Designing a minibinder against a tail terminator

The target is a tail terminator, a protein that caps the tail of a bacteriophage, and the sequence used may cover just one domain of it.

Target sequence: MTLVPPVGPLVAARAYLLDELAARSNPLPVGASPPEGEPGSYALLSRPGSNKDVFLGHYLIRVRVFDSDVVRLERNADLLHGLLCGANHRKVHTPEGDVWITGATHHYGPADLDDPDVPLFGMQAAVFWTIGLKPNRRS

The site spans several strands and the loops around them. The binder is a helical miniprotein of 78 residues.

Starting design: HESEEDRLYRIFKMFLKLVAPAVEAKMKAQGDPELGAFKAAAKLGDEDDRDFSILHGLNRVLSKDERQAIYDEAKALV

At the outset, binder helices 1 and 4 lie against the target's Val54 and Phe55, with helix 1 also reaching the stretch from Lys134 to Arg138. Helix 3 crosses the strand residues Leu56, His89, Lys91, Trp100 and Thr102. All structures and binding outcomes here are predicted by computation, and none is measured. Each variant puts a binder mutation into the parent, the best design so far, and is compared with it.

1. Asn59Asp is predicted to be harmless, with no real gain. In helix 3, Asn59 rests against the target's Leu56 and Thr130 and hydrogen-bonds to the backbone of Thr102. Aspartate keeps that packing and forms hydrogen bonds to Thr102 and the Gly103 backbone. The side chains are nearly the same shape, so one polar arrangement probably substitutes for another. The starting design remains the parent.

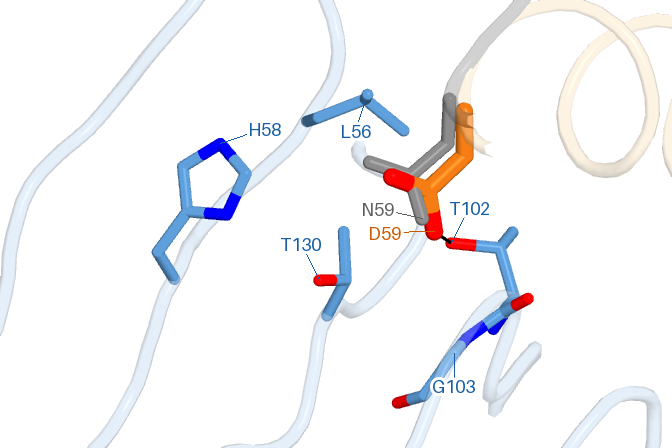
Asn59Asp beside the target's Leu56, Thr102, Gly103 and Thr130, with the old side chain in gray, the new one in orange and target residues in blue. In every panel, a dashed line is a polar contact in that particular model; the text follows the consensus of the predictions, so the two can differ.

2. With Phe12Gln, the modelled interaction gets much weaker. Phe12, in helix 1, lies against the target's Phe55, Lys134 and Pro135, where an aromatic ring suits the neighboring rings and the lysine's hydrocarbon stem. The variant cannot be placed reliably on the target, so its contacts are unknown. A flexible, polar side chain probably cannot replace this hydrophobic anchor, and Phe12 stays.

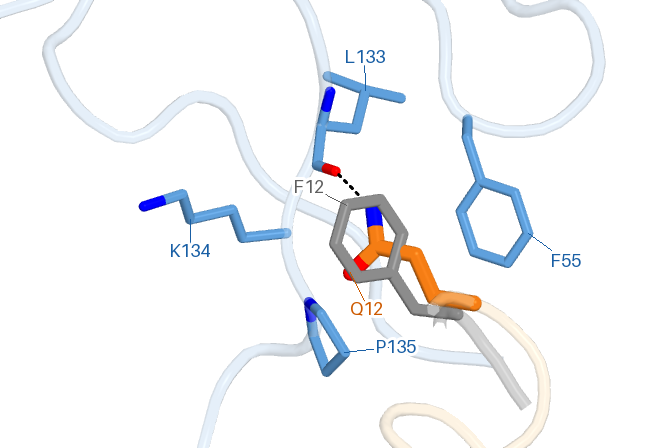
Phe12Gln with the target's Phe55, Leu133, Lys134 and Pro135.

3. Asp48Val underperforms in silico. Asp48, in helix 3, forms a salt bridge with the target's Lys134 and leans on Trp100. Valine only grazes them, and binder His56 also loses its packing against target Thr102. The likely cost is the missing charge pair, which a small hydrophobic group does not repay. The aspartate is kept.

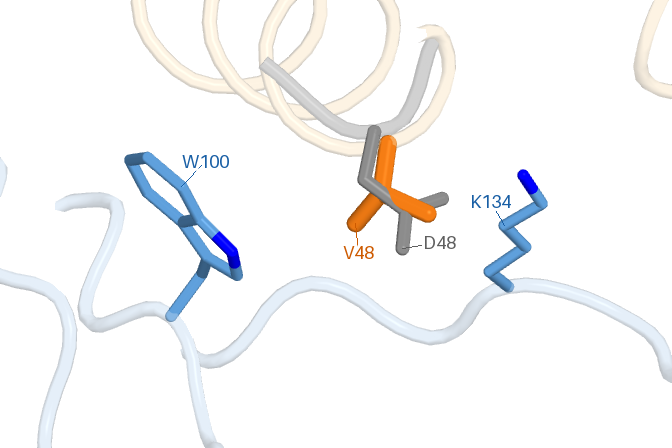
Asp48Val with the target's Trp100 and Lys134.

4. Lys64Leu leaves predicted binding about where it was. This helix 4 lysine only brushes the target's Asn51 and Asp53, and leucine just brushes Asp53. Elsewhere, binder Asp6 loses contact with target Arg138 at no evident cost. Position 64 seems too peripheral in this parent for the swap to matter, and the mutation is not adopted.

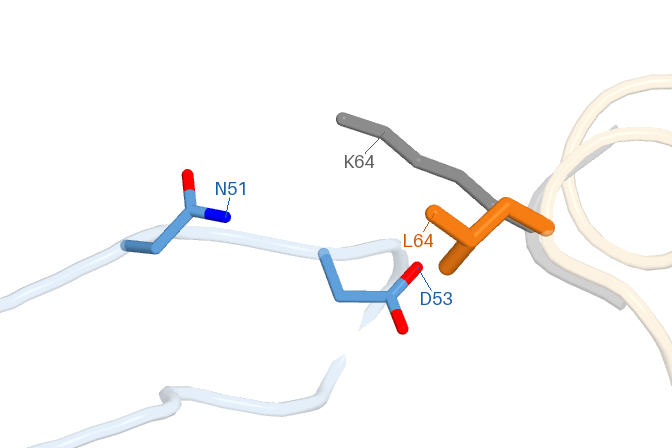
Lys64Leu near the target's Asn51 and Asp53.

5. Predicted binding is weaker with Phe15Ser. From helix 1, Phe15 covers the target's Val54 and Phe55, while serine reaches only Phe55. The surroundings rearrange: binder Val19 and Leu58 come against Phe55, but Leu8 and Phe12 lose it. Removing the large ring apparently leaves this hydrophobic loop less well covered, so Phe15 is retained.

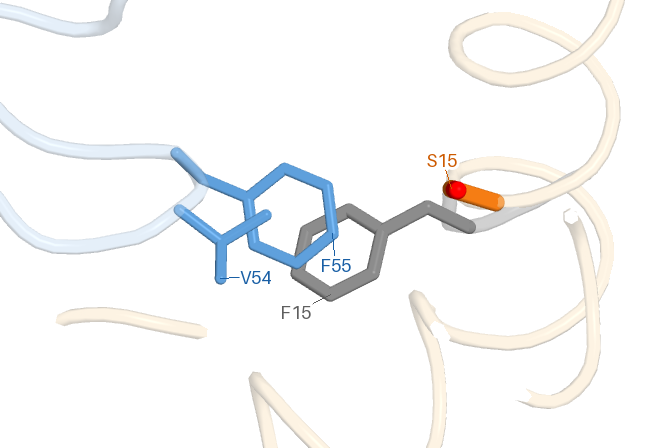
Phe15Ser with the target's Val54 and Phe55.

6. Arg67Met is predicted to be helpful. Arg67, in helix 4, forms a salt bridge with the target's Asp53. Methionine gives that up and nestles against both Asp53 and Val54, and binder Lys64 now touches Asp53 as well. An exposed salt bridge often contributes little because water competes for both charges, so extending the nonpolar contact to Val54 may be worth more. This variant becomes the parent.

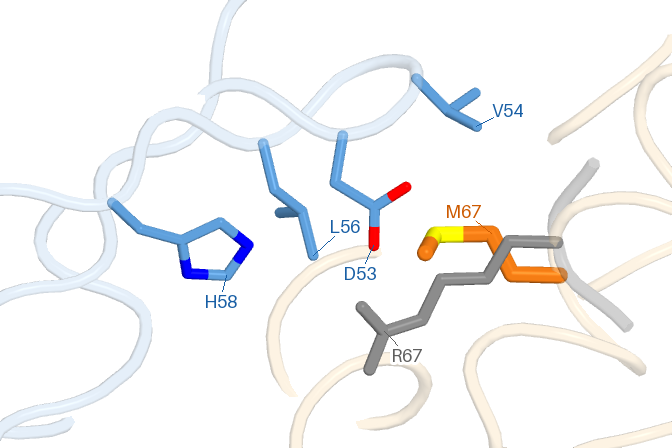
Arg67Met with the target's Asp53, Val54, Leu56 and His58.

7. The modelled interaction gets weaker with Leu8Ala. In the current parent, this helix 1 leucine sits among the target's Met1, Leu3, Phe55 and Pro135, and alanine reaches only Pro135. Helix 3 gains some packing, but binder Tyr9 and Glu47 lose their contacts with target Lys134. Alanine is probably too short to fill this hydrophobic niche, and Leu8 stays.

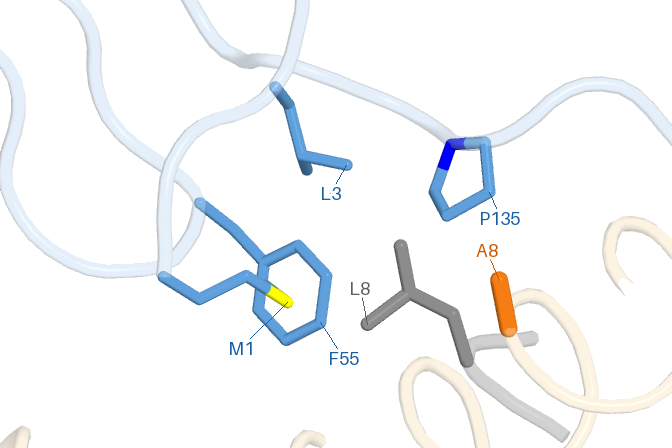
Leu8Ala with the target's Met1, Leu3, Phe55 and Pro135.

8. Phe52Thr underperforms badly in silico. Phe52, in helix 3, now lies on the target's Trp100 and Gly132, whereas threonine touches only Trp100. Binder Tyr9 and Glu47 again part from target Lys134, and a new contact between binder Met67 and target Leu56 does not compensate. Threonine may be too short to span this strand surface, and its β-branched shape is also unfavorable in a helix. The parent is unchanged.

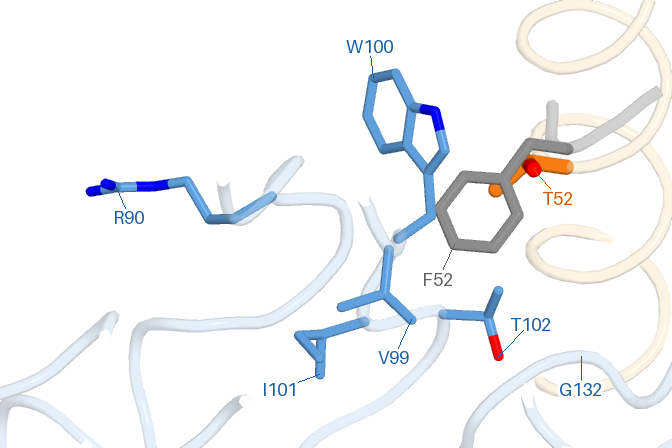
Phe52Thr with the target's Trp100, Thr102 and Gly132.

9. Tyr71Met is predicted to be harmful. In helix 4, tyrosine and methionine both contact the target's Met1, Val54 and Phe55, so the partners alone do not explain the result. Nearby, however, binder Met67 shifts from target Asp53 and Val54 to Leu56, and the salt bridge from binder Glu47 to target Lys134 disappears. The flat, rigid ring may seat helix 4 better than a flexible chain does. Tyr71 is kept.

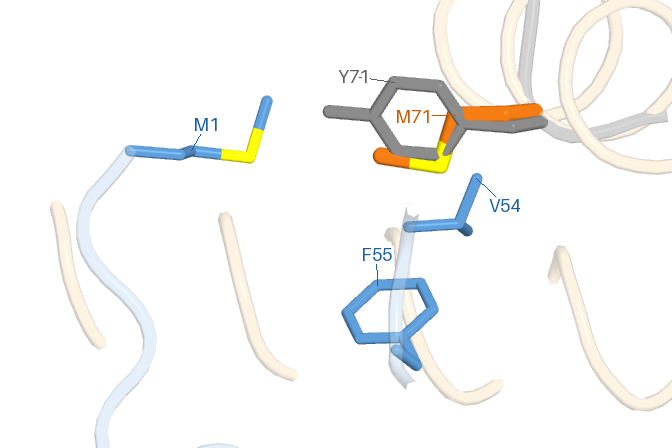
Tyr71Met with the target's Met1, Val54 and Phe55.

10. Phe52Gln outperforms the parent in silico. Where phenylalanine meets the target's Trp100 and Gly132, glutamine lies along Trp100 and Thr102 and hydrogen-bonds to Thr102. Binder Met67 gains target Leu56, while binder Asn59 loses its backbone hydrogen bond and Tyr9 and Glu47 lose target Lys134. The threonine variant shows those same Lys134 losses, so they do not explain the difference between the two. Glutamine probably succeeds by combining enough reach with a polar tip suited to the strand. The mutation is carried forward with Arg67Met.

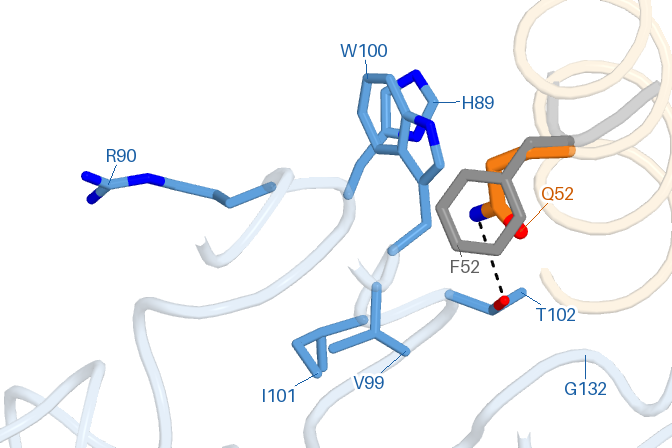
Phe52Gln with the target's His89, Trp100, Thr102 and Gly132.

11. Predicted binding is far weaker with Leu55Gln. The binder's Leu55, in helix 3, makes a hydrophobic contact with the target's Leu56. Glutamine trades this for a hydrogen bond to the backbone of target Phe55, and binder Met67 comes away from target Asp53 and Val54. The new bond probably cannot repay the cost of putting an amide in a nonpolar spot. Leucine stays.

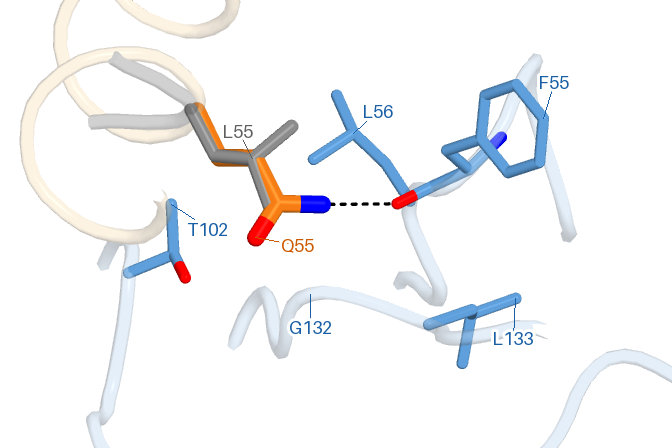
Leu55Gln with the target's Phe55, Leu56, Thr102 and Gly132.

12. Leu8Phe is predicted to be very harmful. Phenylalanine touches the same target residues as leucine: Met1, Leu3, Phe55 and Pro135. Helix 3 picks up contacts with target Gly132 and Thr102, but binder Asp51 loses its salt bridge to Lys134. The bulkier ring may nudge the binder out of position, although the contacts show no direct cause. Taken with the alanine variant, this suggests a niche sized for leucine, which is retained.

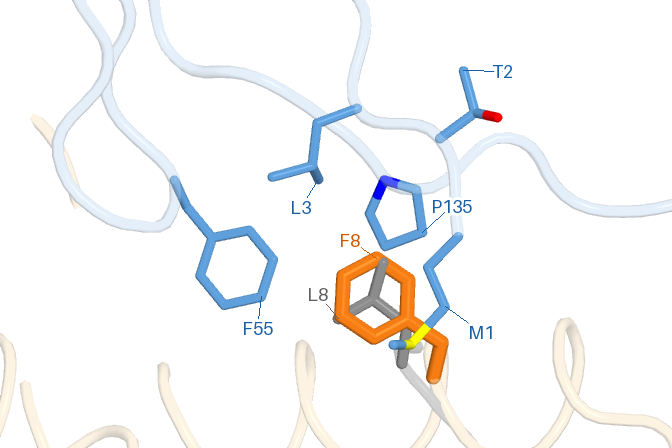
Leu8Phe with the target's Met1, Leu3, Phe55 and Pro135.

13. Ser53Ala makes little difference to the modelled interaction. Either residue, in helix 3, only skims the target's His89, so the hydroxyl seems dispensable. Binder Lys13 no longer sits close to the like charge of target Lys134, but no clear benefit follows. The parent keeps its serine.

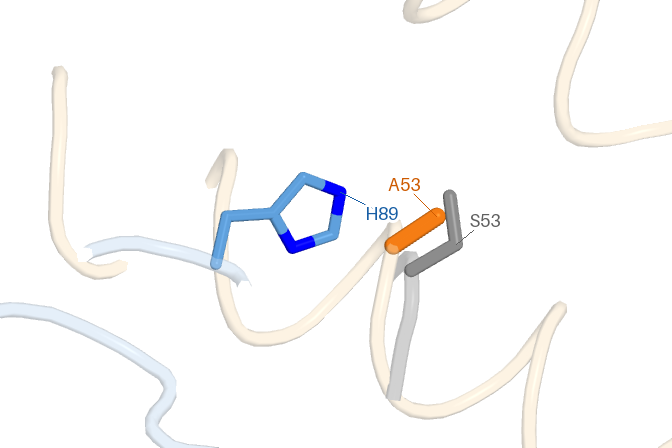
Ser53Ala near the target's His89.

14. With Lys43Ala, the modelled interaction gets stronger. Neither lysine nor alanine at this helix 2 position makes lasting contact with the target, so the contacts do not explain the gain. Alanine might steady the helix, or losing a positive charge might suit a site rich in lysine and arginine, but both ideas are speculative. This variant becomes the parent.

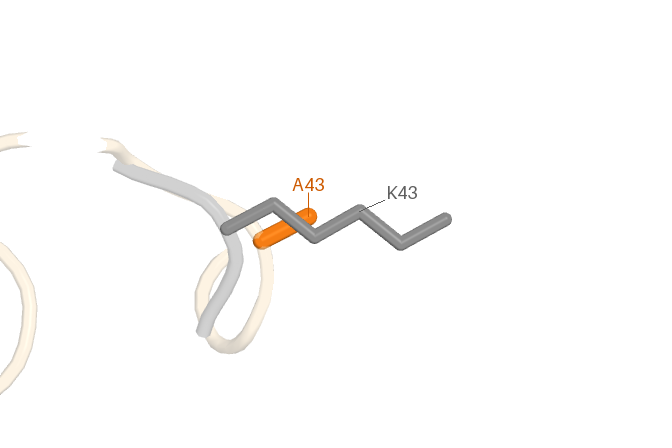
Lys43Ala, with no target residue close enough to be drawn.

15. Glu47Arg gives weaker predicted binding. By now this helix 3 glutamate only grazes the target's Lys134, and arginine finds no stable partner. Binder Gln52 also loses its hydrogen bonds to target His89 and Thr102. A positive charge near the target's Lys134 and Arg137 may be repelled, unsettling the helix further along. Glu47 stays.

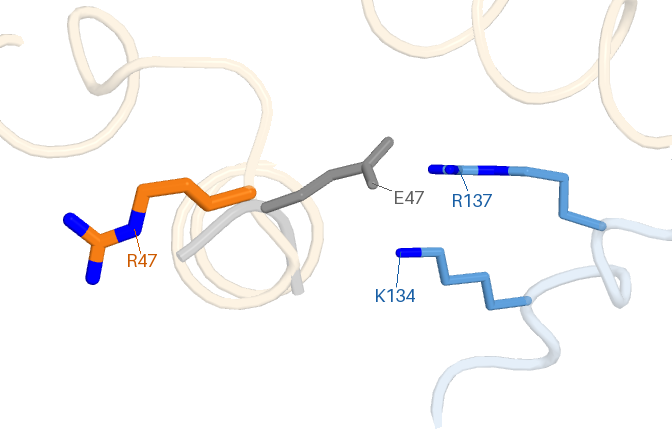
Glu47Arg near the target's Lys134 and Arg137.

16. Asn59Ser falls far behind the parent in silico. Asparagine rests against the target's Leu56 and Thr130, while serine makes only glancing contact with Leu56 and Thr102. Binder Gln52 also loses its hydrogen bond to His89 and its packing against His89 and Thr102. Since aspartate is tolerated in the starting design, side-chain reach probably matters more here than charge. Asn59 is kept.

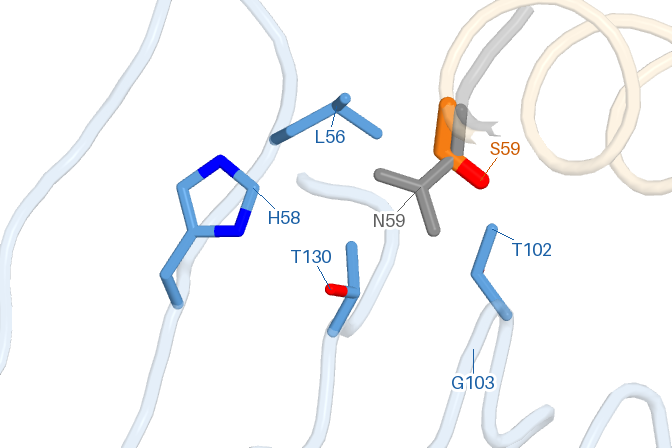
Asn59Ser with the target's Leu56, Thr102, Gly103 and Thr130.

The best design overall is Lys43Ala/Phe52Gln/Arg67Met. Its predicted binding is much stronger than that of the starting design, and its interface is modelled with confidence.

Final design: HESEEDRLYRIFKMFLKLVAPAVEAKMKAQGDPELGAFKAAAALGDEDDRDQSILHGLNRVLSKDEMQAIYDEAKALV

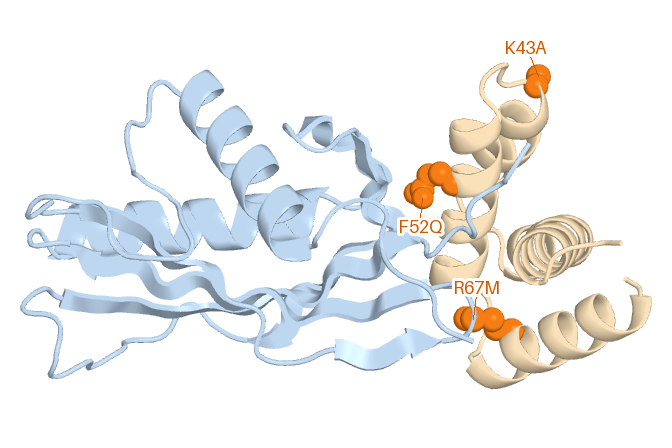
The whole final complex, with the target in pale blue, the binder in pale orange and the side chains that differ from the start as orange spheres.

Against this target, the predictions favor hydrophobic cover over the target's Val54, Phe55, Leu56 and Pro135. On the binder, that means aromatic rings at 12, 15 and 71, leucine at 8 and 55, and methionine over arginine at 67. On the strands they favor polar side chains with enough reach: glutamine at binder position 52, hydrogen-bonding to target His89 and Thr102, and asparagine or possibly aspartate at 59. Acidic residues suit the target's lysines, with binder Asp48 and Asp51 pairing with Lys134 and Asp49 with Lys91, though only Asp48 is tested directly. Away from the interface, alanine is preferred to lysine at 43, while 53 and 64 tolerate the swaps tried.

The predictions disfavor polar replacements at binder positions 12, 15 and 55, alanine or phenylalanine at 8, methionine at 71, and short side chains at 52 and 59. They also argue against removing the charge at 48 or reversing it at 47, near the target's basic loop.